# Fitting a nanobody to a charged helical surface

A helix that mixes charged and nonpolar side chains poses a double problem: a binder must cover the nonpolar patches while supplying partners for the charges it takes out of water. Here that surface belongs to a dATP/dGTP diphosphohydrolase N-terminal domain-containing protein from a candidate division WWE3 bacterium, and the binder is a nanobody. All structures and outcomes are computed, and none is confirmed by experiment.

Target: MTLDDVLALKERHAETWRDQPESYWCARLMQEVGELASALVGDHEHSSDWELAQIASIALNWLELRGDIREVREAKAEDDPR

Starting nanobody: EVQLVESGGGLVQPGGSLRLSCTTSTSLSSFALMGWYRQAPGKQRELVASIFSSGYTHYADSMKGRFTISRDNARNTVFLEMNNLTTEDTAVYYCNAITRAIGYRADTYWGQGTQVTVSS

The predicted pose of the binder on its target:
């Protein structure tokens, strides 16, 4: 799992949940923390790296939703005319 | 311009197998993440499988080990091997690719889709 992988997940979540409110991002974050906990206690086979990458992606998008990471959001709008 | 072309869809009987291909117009090294989605009539598009440039893979729980995502960098192709198909797997399957980010900017590309129909 690399930084490029995490940033690709960030883009995937941004595309999928573009119009969702802050409460939705919070709910998804809690869901992934639960999955991480399950991975750490051995209750499922998925790597904890996957769950951590999901958590990081959601947190970055949530910061952008709040206006705290302005450059990424403005650059994305300029690169995607749709 | 990046283009993704899916192939390998078709009609198959329950219990059968299909291998979908997604060929890209650029090197696979341009993408950090590729995946397969599907959309059945009247349903939302759902993620099926993902493959990262690092080789890491992830599958939706509903696939239950029946599907395998893989890639061939020499042929610029990502595959979805689908086994033990049921009528519930009937959908249009879409290839998706996300570029490596530059300055936190990444681009998303979609294929046009290939129909998979599972019917007796």
């Amino acid at each position: 799992m690399t930084l490029d992988d995490v940033l690709a997940l960030k883009e995937r979540h941004a595309e999928t949940w573009r119009d969702q409110p802050e409460s939705y991002w919070c709910a998804r974050l809690m869901q992934e923390v639960g999955e991480l906990a399950s991975a750490l206690v051995g209750d499922h086979e998925h790597s904890s790296d996957w769950e951590l990458a999901q958590i990081a992606s959601i947190a970055l998008n949530w910061l952008e939703l709040r206006g705290d990471i302005r450059e990424v959001r403005e650059a994305k709008a300029e690169d995607d005319p749709r | 311009e990046v283009q993704l072309v899916e192939s390998g869809g078709g009609l198959v009987q329950p219990g059968g197998s299909l291998r979908l291909s997604c060929t890209t117009s650029t090197s696979l090294s341009s993408f950090a993440l590729m995946g397969w989605y599907r959309q059945a009539p009247g349903k939302q598009r759902e993620l099926v499988a993902s493959i990262f440039s690092s080789g890491y893979t992830h599958y939706a729980d509903s696939m239950k080990g029946r599907f395998t995502i893989s890639r061939d960098n020499a042929r610029n192709t990502v595959f979805l091997e689908m086994n033990n198909l049921t009528t519930e797997d009937t959908a249009v399957y879409y290839c998706n690719a996300i570029t490596r980010a530059i300055g936190y900017r990444a681009d998303t590309y979609w294929g046009q889709g290939t129909q998979v129909t599972v019917s007796s």

Numbering is sequential along each chain, and edits always change the binder. At the start, the binding loops CDR1, CDR2 and CDR3, helped by the framework, cover target residues from Asp4 to Glu15, along with Met1 and Trp50. Each trial modifies the running best and is compared with it.

Trial 1. Here is what phenylalanine 52 to arginine, tyrosine 59 to serine and aspartate 107 to glutamine do together: they sharply lower predicted affinity. No reliable complex emerges. In CDR2, Phe52 originally lies against target Asp5, Leu9 and Trp50, whereas Tyr59 only grazes target His46, and Asp107 in CDR3 has no regular partner. Replacing a well-packed ring with a charge is the likeliest cause, although it is not tested separately.

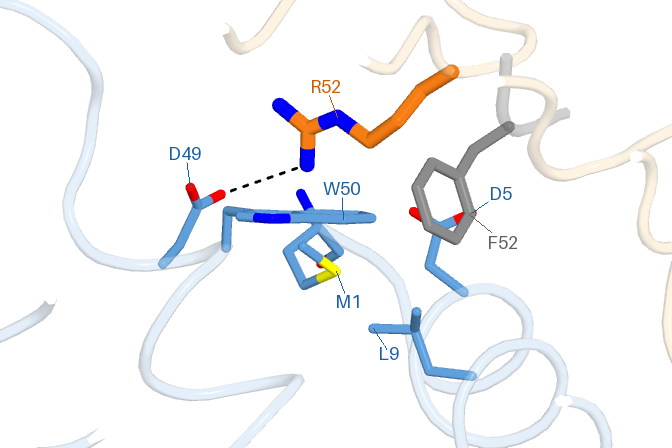
Phenylalanine 52 to arginine near target Asp5, Leu9 and Trp50, with the old side chain gray, the new one orange and target residues blue. Throughout, dashed lines are the polar contacts of just the one model drawn; a bond that most other predictions lack is treated as absent in the text.

Trial 2. Carrying serine 53 to leucine, the binder forms a predicted interaction that roughly matches that of the running best. Either side chain at this CDR2 position merely brushes target Asp5, so the larger one apparently adds little. The edit is not kept.

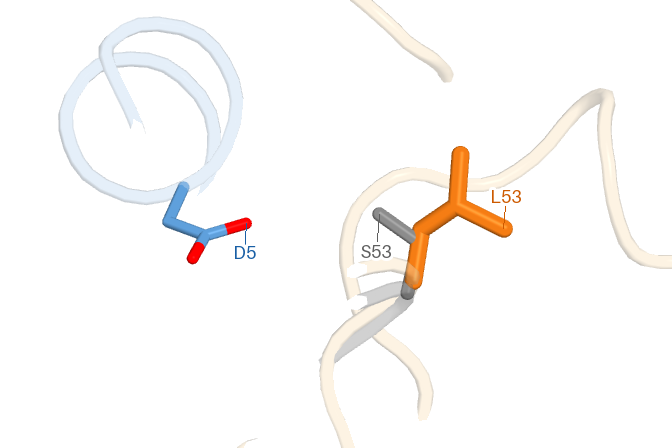
Serine 53 to leucine beside target Asp5.

Trial 3. With threonine 108 to serine in place, the target is predicted to be engaged better than by the running best. In CDR3, threonine hydrogen-bonds to target Glu11 and rests against Glu15; serine bonds to Glu15 instead. Binder Leu33 also gains contact with target Leu9. Removing the methyl group may let the hydroxyl approach a carboxylate more comfortably. This design becomes the running best.

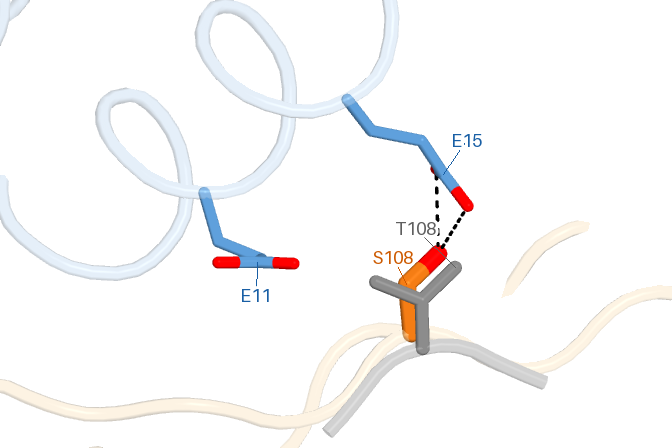
Threonine 108 to serine with target Glu11 and Glu15.

Trial 4. The predicted outcome for glycine 35 to aspartate, tyrosine 56 to phenylalanine and isoleucine 98 to valine is a large loss. The complex cannot be placed with confidence. Gly35 in CDR1 skims target Arg12, Tyr56 in CDR2 touches Met1 and Trp50 and bonds to Ser47, and Ile98 in CDR3 covers Ala8, Glu11 and Arg12. Aspartate might seem a natural partner for Arg12, but there may be no room for it. The other edits could also contribute.

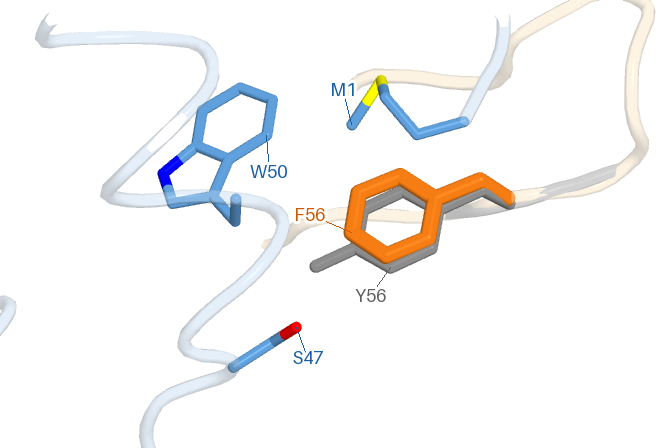
Tyrosine 56 to phenylalanine near target Met1, Ser47 and Trp50.

Trial 5. Tyrosine 56 to phenylalanine, asparagine 96 to histidine and alanine 101 to tyrosine are evaluated together, and the predicted effect is unfavorable. Phe56 keeps the contacts with target Met1 and Trp50 but has no hydroxyl for Ser47. In CDR3, His96 gains a hydrogen bond to target Glu15, while Tyr101 meets Leu7 just as alanine does. Binder Ala32 leaves target Asp4, and binder Leu33 and Phe52 leave Leu9. These losses appear to outweigh the new bond.

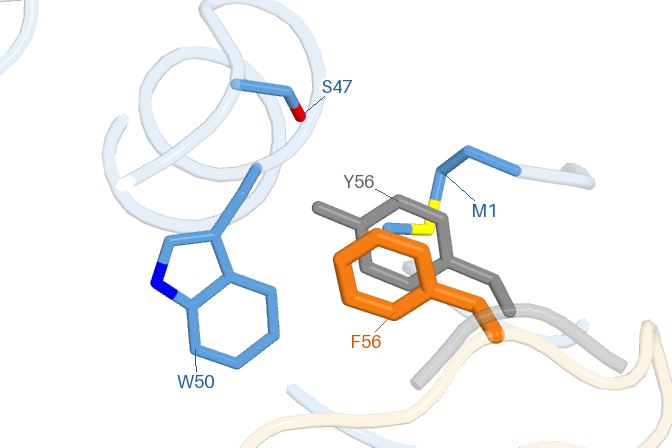
Tyrosine 56 to phenylalanine with target Met1, Ser47 and Trp50.

Trial 6. Should the binder carry threonine 57 to isoleucine, its affinity is expected to hold about steady. Neither residue at this CDR2 position makes lasting contact with the target, and the separation of binder Leu33 from target Leu9 has no evident cost. The edit is set aside.

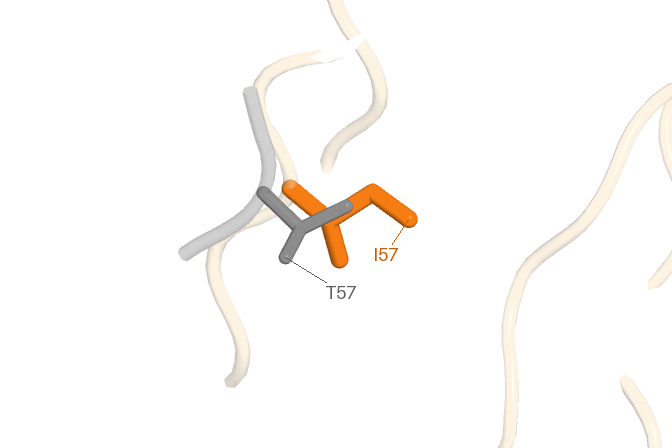
Threonine 57 to isoleucine, with no target residue close enough to be drawn.

Trial 7. Alanine 32 to glycine, isoleucine 98 to valine and tyrosine 104 to leucine together lower predicted affinity. In CDR1, Gly32 gives up target Asp4 and only grazes Asp5 and Ala8. Val98 retains Ala8 and Glu11 but falls short of Arg12. In CDR3, Tyr104 spans target Leu7, Lys10, Leu60, Ile69 and Glu71, whereas leucine keeps only Ile69. Binder Tyr37 gains packing against target Arg12, but binder Leu47 loses it, and Phe52 loses target Leu9. The smaller side chains may leave too much surface uncovered.

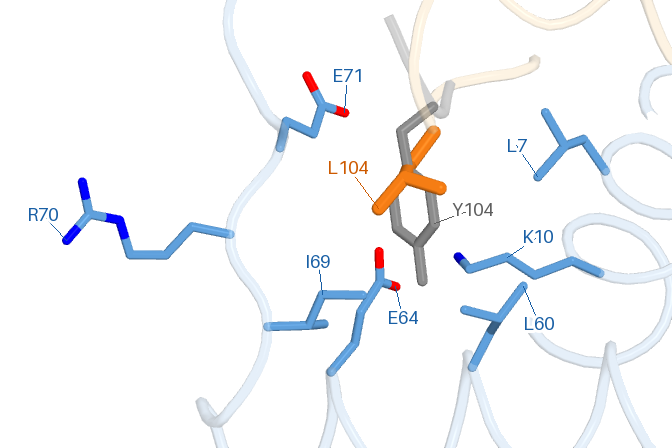
Tyrosine 104 to leucine among target residues including Leu7, Lys10, Leu60, Ile69 and Glu71.

Trial 8. Carrying phenylalanine 31 to isoleucine, alanine 32 to glycine and tyrosine 104 to leucine, the binder forms a stronger predicted interaction than the running best. Position 31 in CDR1 stays clear of the target, and Gly32 again makes only glancing contact. Leu104 now lies against target Ile69 and Glu71, with a backbone hydrogen bond to the latter. Binder Ser53 and the Ser54 backbone gain bonds to target Asp5, although Leu33 leaves Leu9. Comparison with trial 7 suggests that keeping Ile98 matters, but Ile31 could also explain the difference. All three edits are carried forward.

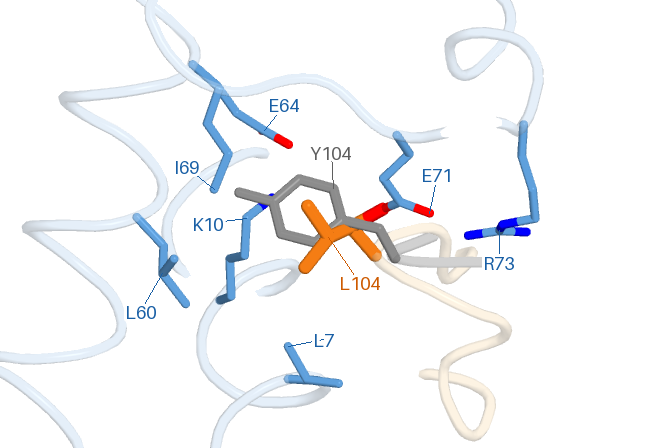
Tyrosine 104 to leucine near target residues including Leu7, Ile69 and Glu71.

Trial 9. With serine 53 to leucine and histidine 58 to arginine in place, modelled engagement of the target improves. Leu53 trades a hydrogen bond to target Asp5 for packing against Asp4. Also in CDR2, Arg58 stays against target Trp50 but lacks histidine's hydrogen bond to it. Arginine's flat, positive end generally suits an aromatic ring, which may help here. Leu53 is neutral in trial 2, but the background has since changed, so neither edit can take sole credit. Both join the running best.

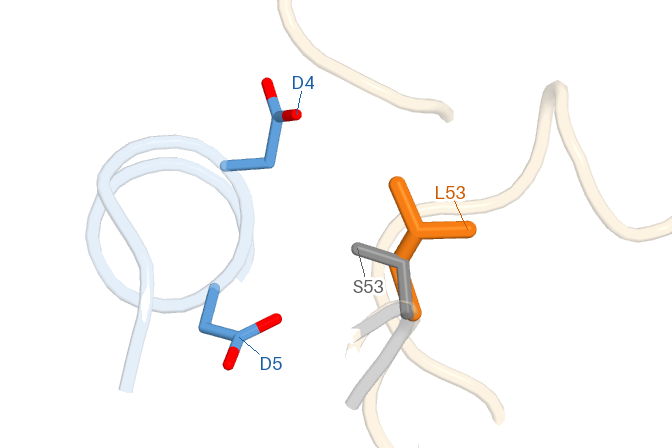
Serine 53 to leucine with target Asp4 and Asp5.

Trial 10. The computed outcome for arginine 100 to asparagine is a large loss. Arg100 in CDR3 lies along target Asp4 and forms a salt bridge with it; with asparagine, no dependable binding arrangement appears. This lone edit suggests that a short, neutral amide cannot replace arginine's reach and charge.

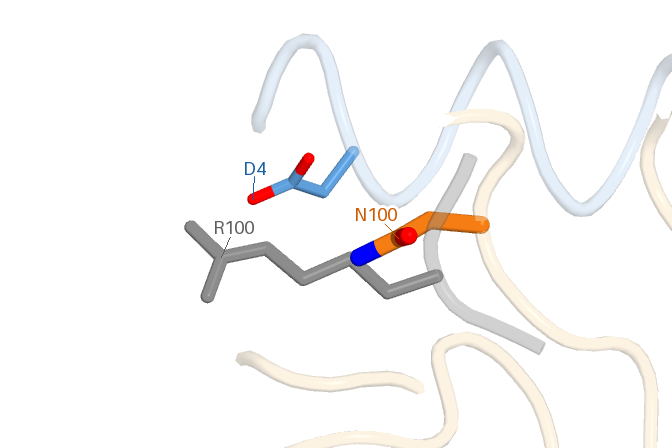
Arginine 100 to asparagine, laid onto the earlier design's pose beside target Asp4.

Trial 11. For glycine 35 to leucine with arginine 100 to aspartate, the prediction is strongly unfavorable. Again no credible complex forms. Asp100 replaces the salt-bridge partner of target Asp4 with a like charge, and Leu35 adds bulk near target Arg12. Losing arginine could account for the whole result, so little can be concluded about position 35.

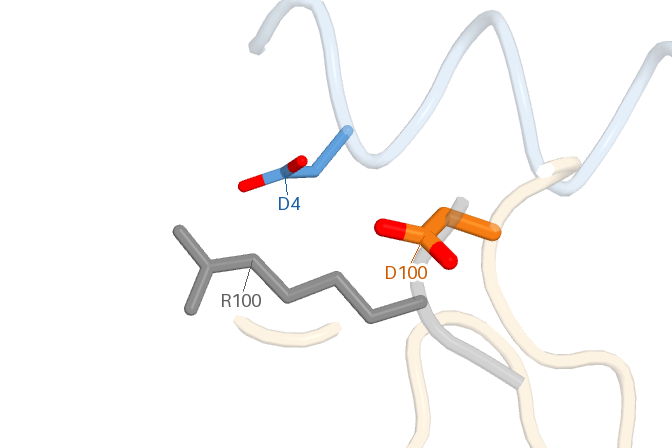
Arginine 100 to aspartate, laid onto the earlier design's pose beside target Asp4.

Trial 12. Should the binder carry leucine 33 to isoleucine, its affinity is expected to fall. At this CDR1 position, isoleucine preserves the contacts with target Ala8 and Arg12 and adds Leu9. The contacts therefore do not explain the loss, although branching closer to the backbone may fit less well.

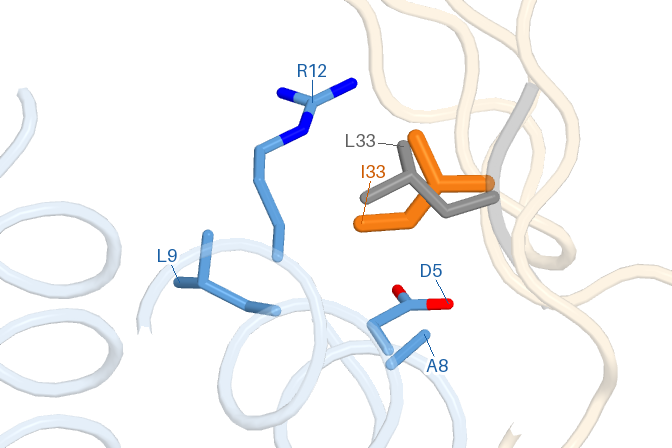
Leucine 33 to isoleucine near target Asp5, Ala8, Leu9 and Arg12.

Trial 13. Serine 54 to glutamate, isoleucine 98 to alanine and glycine 103 to leucine together cut predicted affinity sharply. The binder finds no convincing placement. In the running best, Ser54 in CDR2 bonds to target Asp5 through its backbone and side chain, and Gly103 in CDR3 skims Leu7 and Glu71. Glutamate may repel Asp5, alanine may leave a gap over target Ala8, Glu11 and Arg12, and leucine may crowd the loop. These effects cannot be separated.

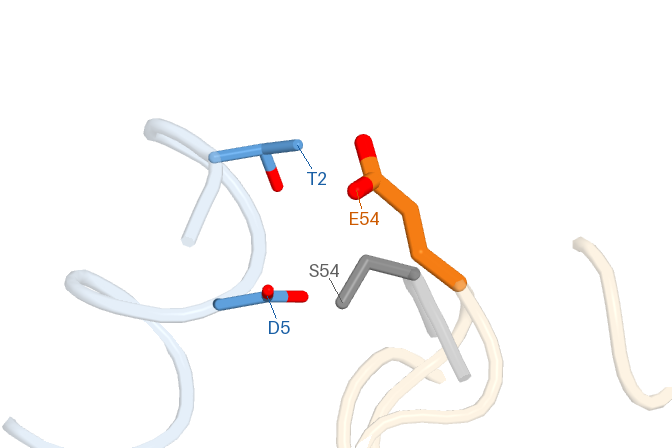
Serine 54 to glutamate, laid onto the earlier design's pose near target Thr2 and Asp5.

Trial 14. Carrying arginine 100 to serine, the binder forms a far weaker predicted interaction than the running best. The salt bridge to target Asp4 is removed, and no trustworthy complex remains. Serine, like asparagine and aspartate, is short and lacks positive charge, so either property of arginine, or both, may be needed.

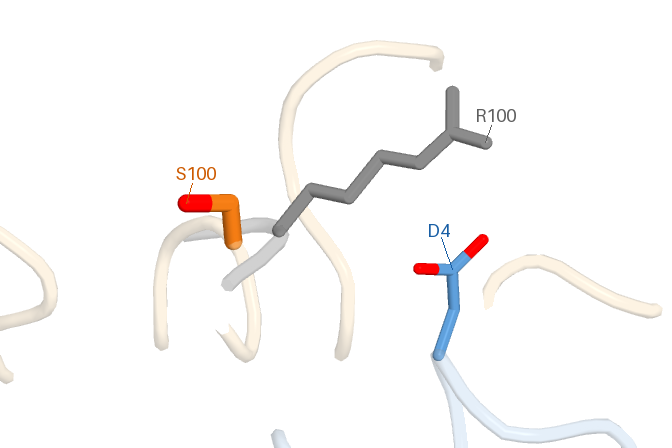
Arginine 100 to serine, laid onto the earlier design's pose beside target Asp4.

Trial 15. With glycine 103 to alanine, arginine 105 to tyrosine and aspartate 107 to isoleucine in CDR3, the target is predicted to be engaged less well. Arg105 forms a salt bridge with target Glu71, whereas tyrosine only brushes Arg73. Ala103 grazes target Val72 instead of Leu7 and Glu71, and Ile107 drops a faint contact with Glu11. Binder Leu104 does gain target Leu7. The missing charge pair is a plausible, though unisolated, cause.

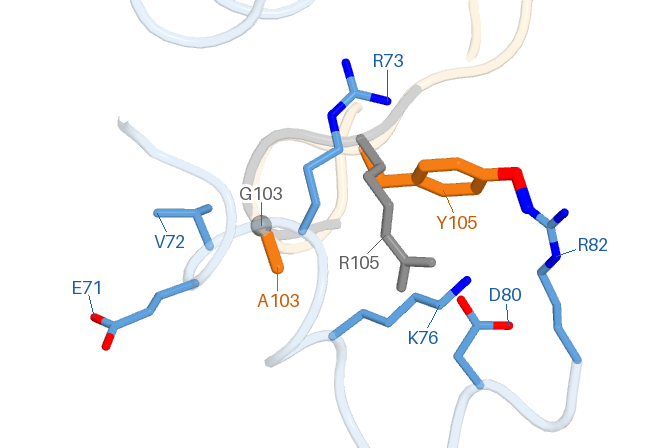
Arginine 105 to tyrosine and glycine 103 to alanine near target residues including Glu71, Val72 and Arg73.

Trial 16. The predicted outcome for serine 54 to methionine is a loss. The backbone and side-chain hydrogen bonds to target Asp5 give way to a slight touch on Thr2, and binder Leu104 leaves target Ile69. Together with trial 13, this suggests that Asp5 suits a small hydrogen-bond donor better than a long side chain.

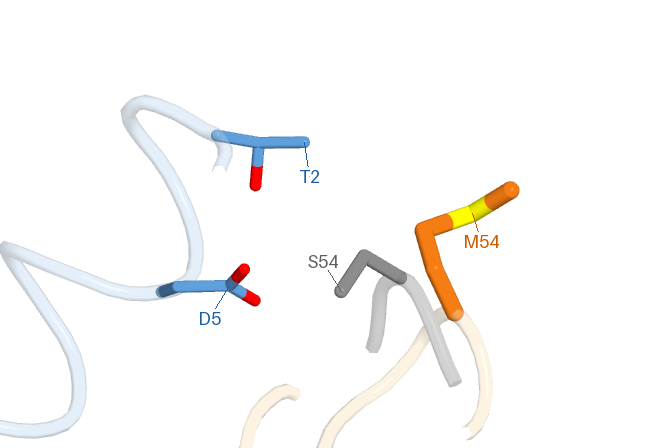
Serine 54 to methionine near target Thr2 and Asp5.

The best design overall comes from trial 9 and carries Ile31, Gly32, Leu53, Arg58, Leu104 and Ser108. It is predicted to bind far better than the starting nanobody, with moderate confidence in the modelled interface.

Final nanobody: EVQLVESGGGLVQPGGSLRLSCTTSTSLSSIGLMGWYRQAPGKQRELVASIFLSGYTRYADSMKGRFTISRDNARNTVFLEMNNLTTEDTAVYYCNAITRAIGLRADSYWGQGTQVTVSS

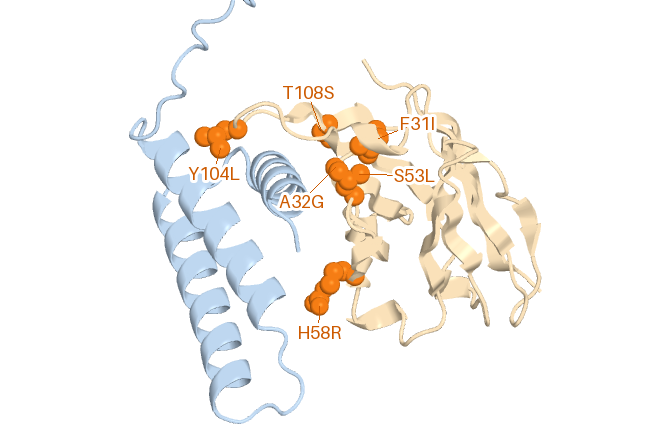
The whole final complex, with the target pale blue, the binder pale orange and side chains that differ from the start as orange spheres.

The predictions favor a binder that gives each of the target's acidic groups a suitable partner. Binder Arg100, long and positive, pairs with target Asp4 and has the clearest support. Small hydroxyl side chains are preferred at binder 54 and 108, facing target Asp5 and Glu15. Binder Arg105 opposite target Glu71 also appears useful, on less direct evidence.

Between these polar contacts, the favored design supplies close packing. Binder Leu33 and Ile98 cover target Ala8 and Arg12, while framework Tyr37 and CDR2 Ser50 hydrogen-bond to that arginine. Binder Phe52, Tyr56 and Arg58 lie against target Trp50, and binder Leu104 meets target Ile69. The predictions discourage short neutral or acidic residues at binder 100, long side chains at 54 and isoleucine at 33. Shrinking Ile98, enlarging Gly35 and placing a charge at 52 also look risky, although each is tried only alongside other edits.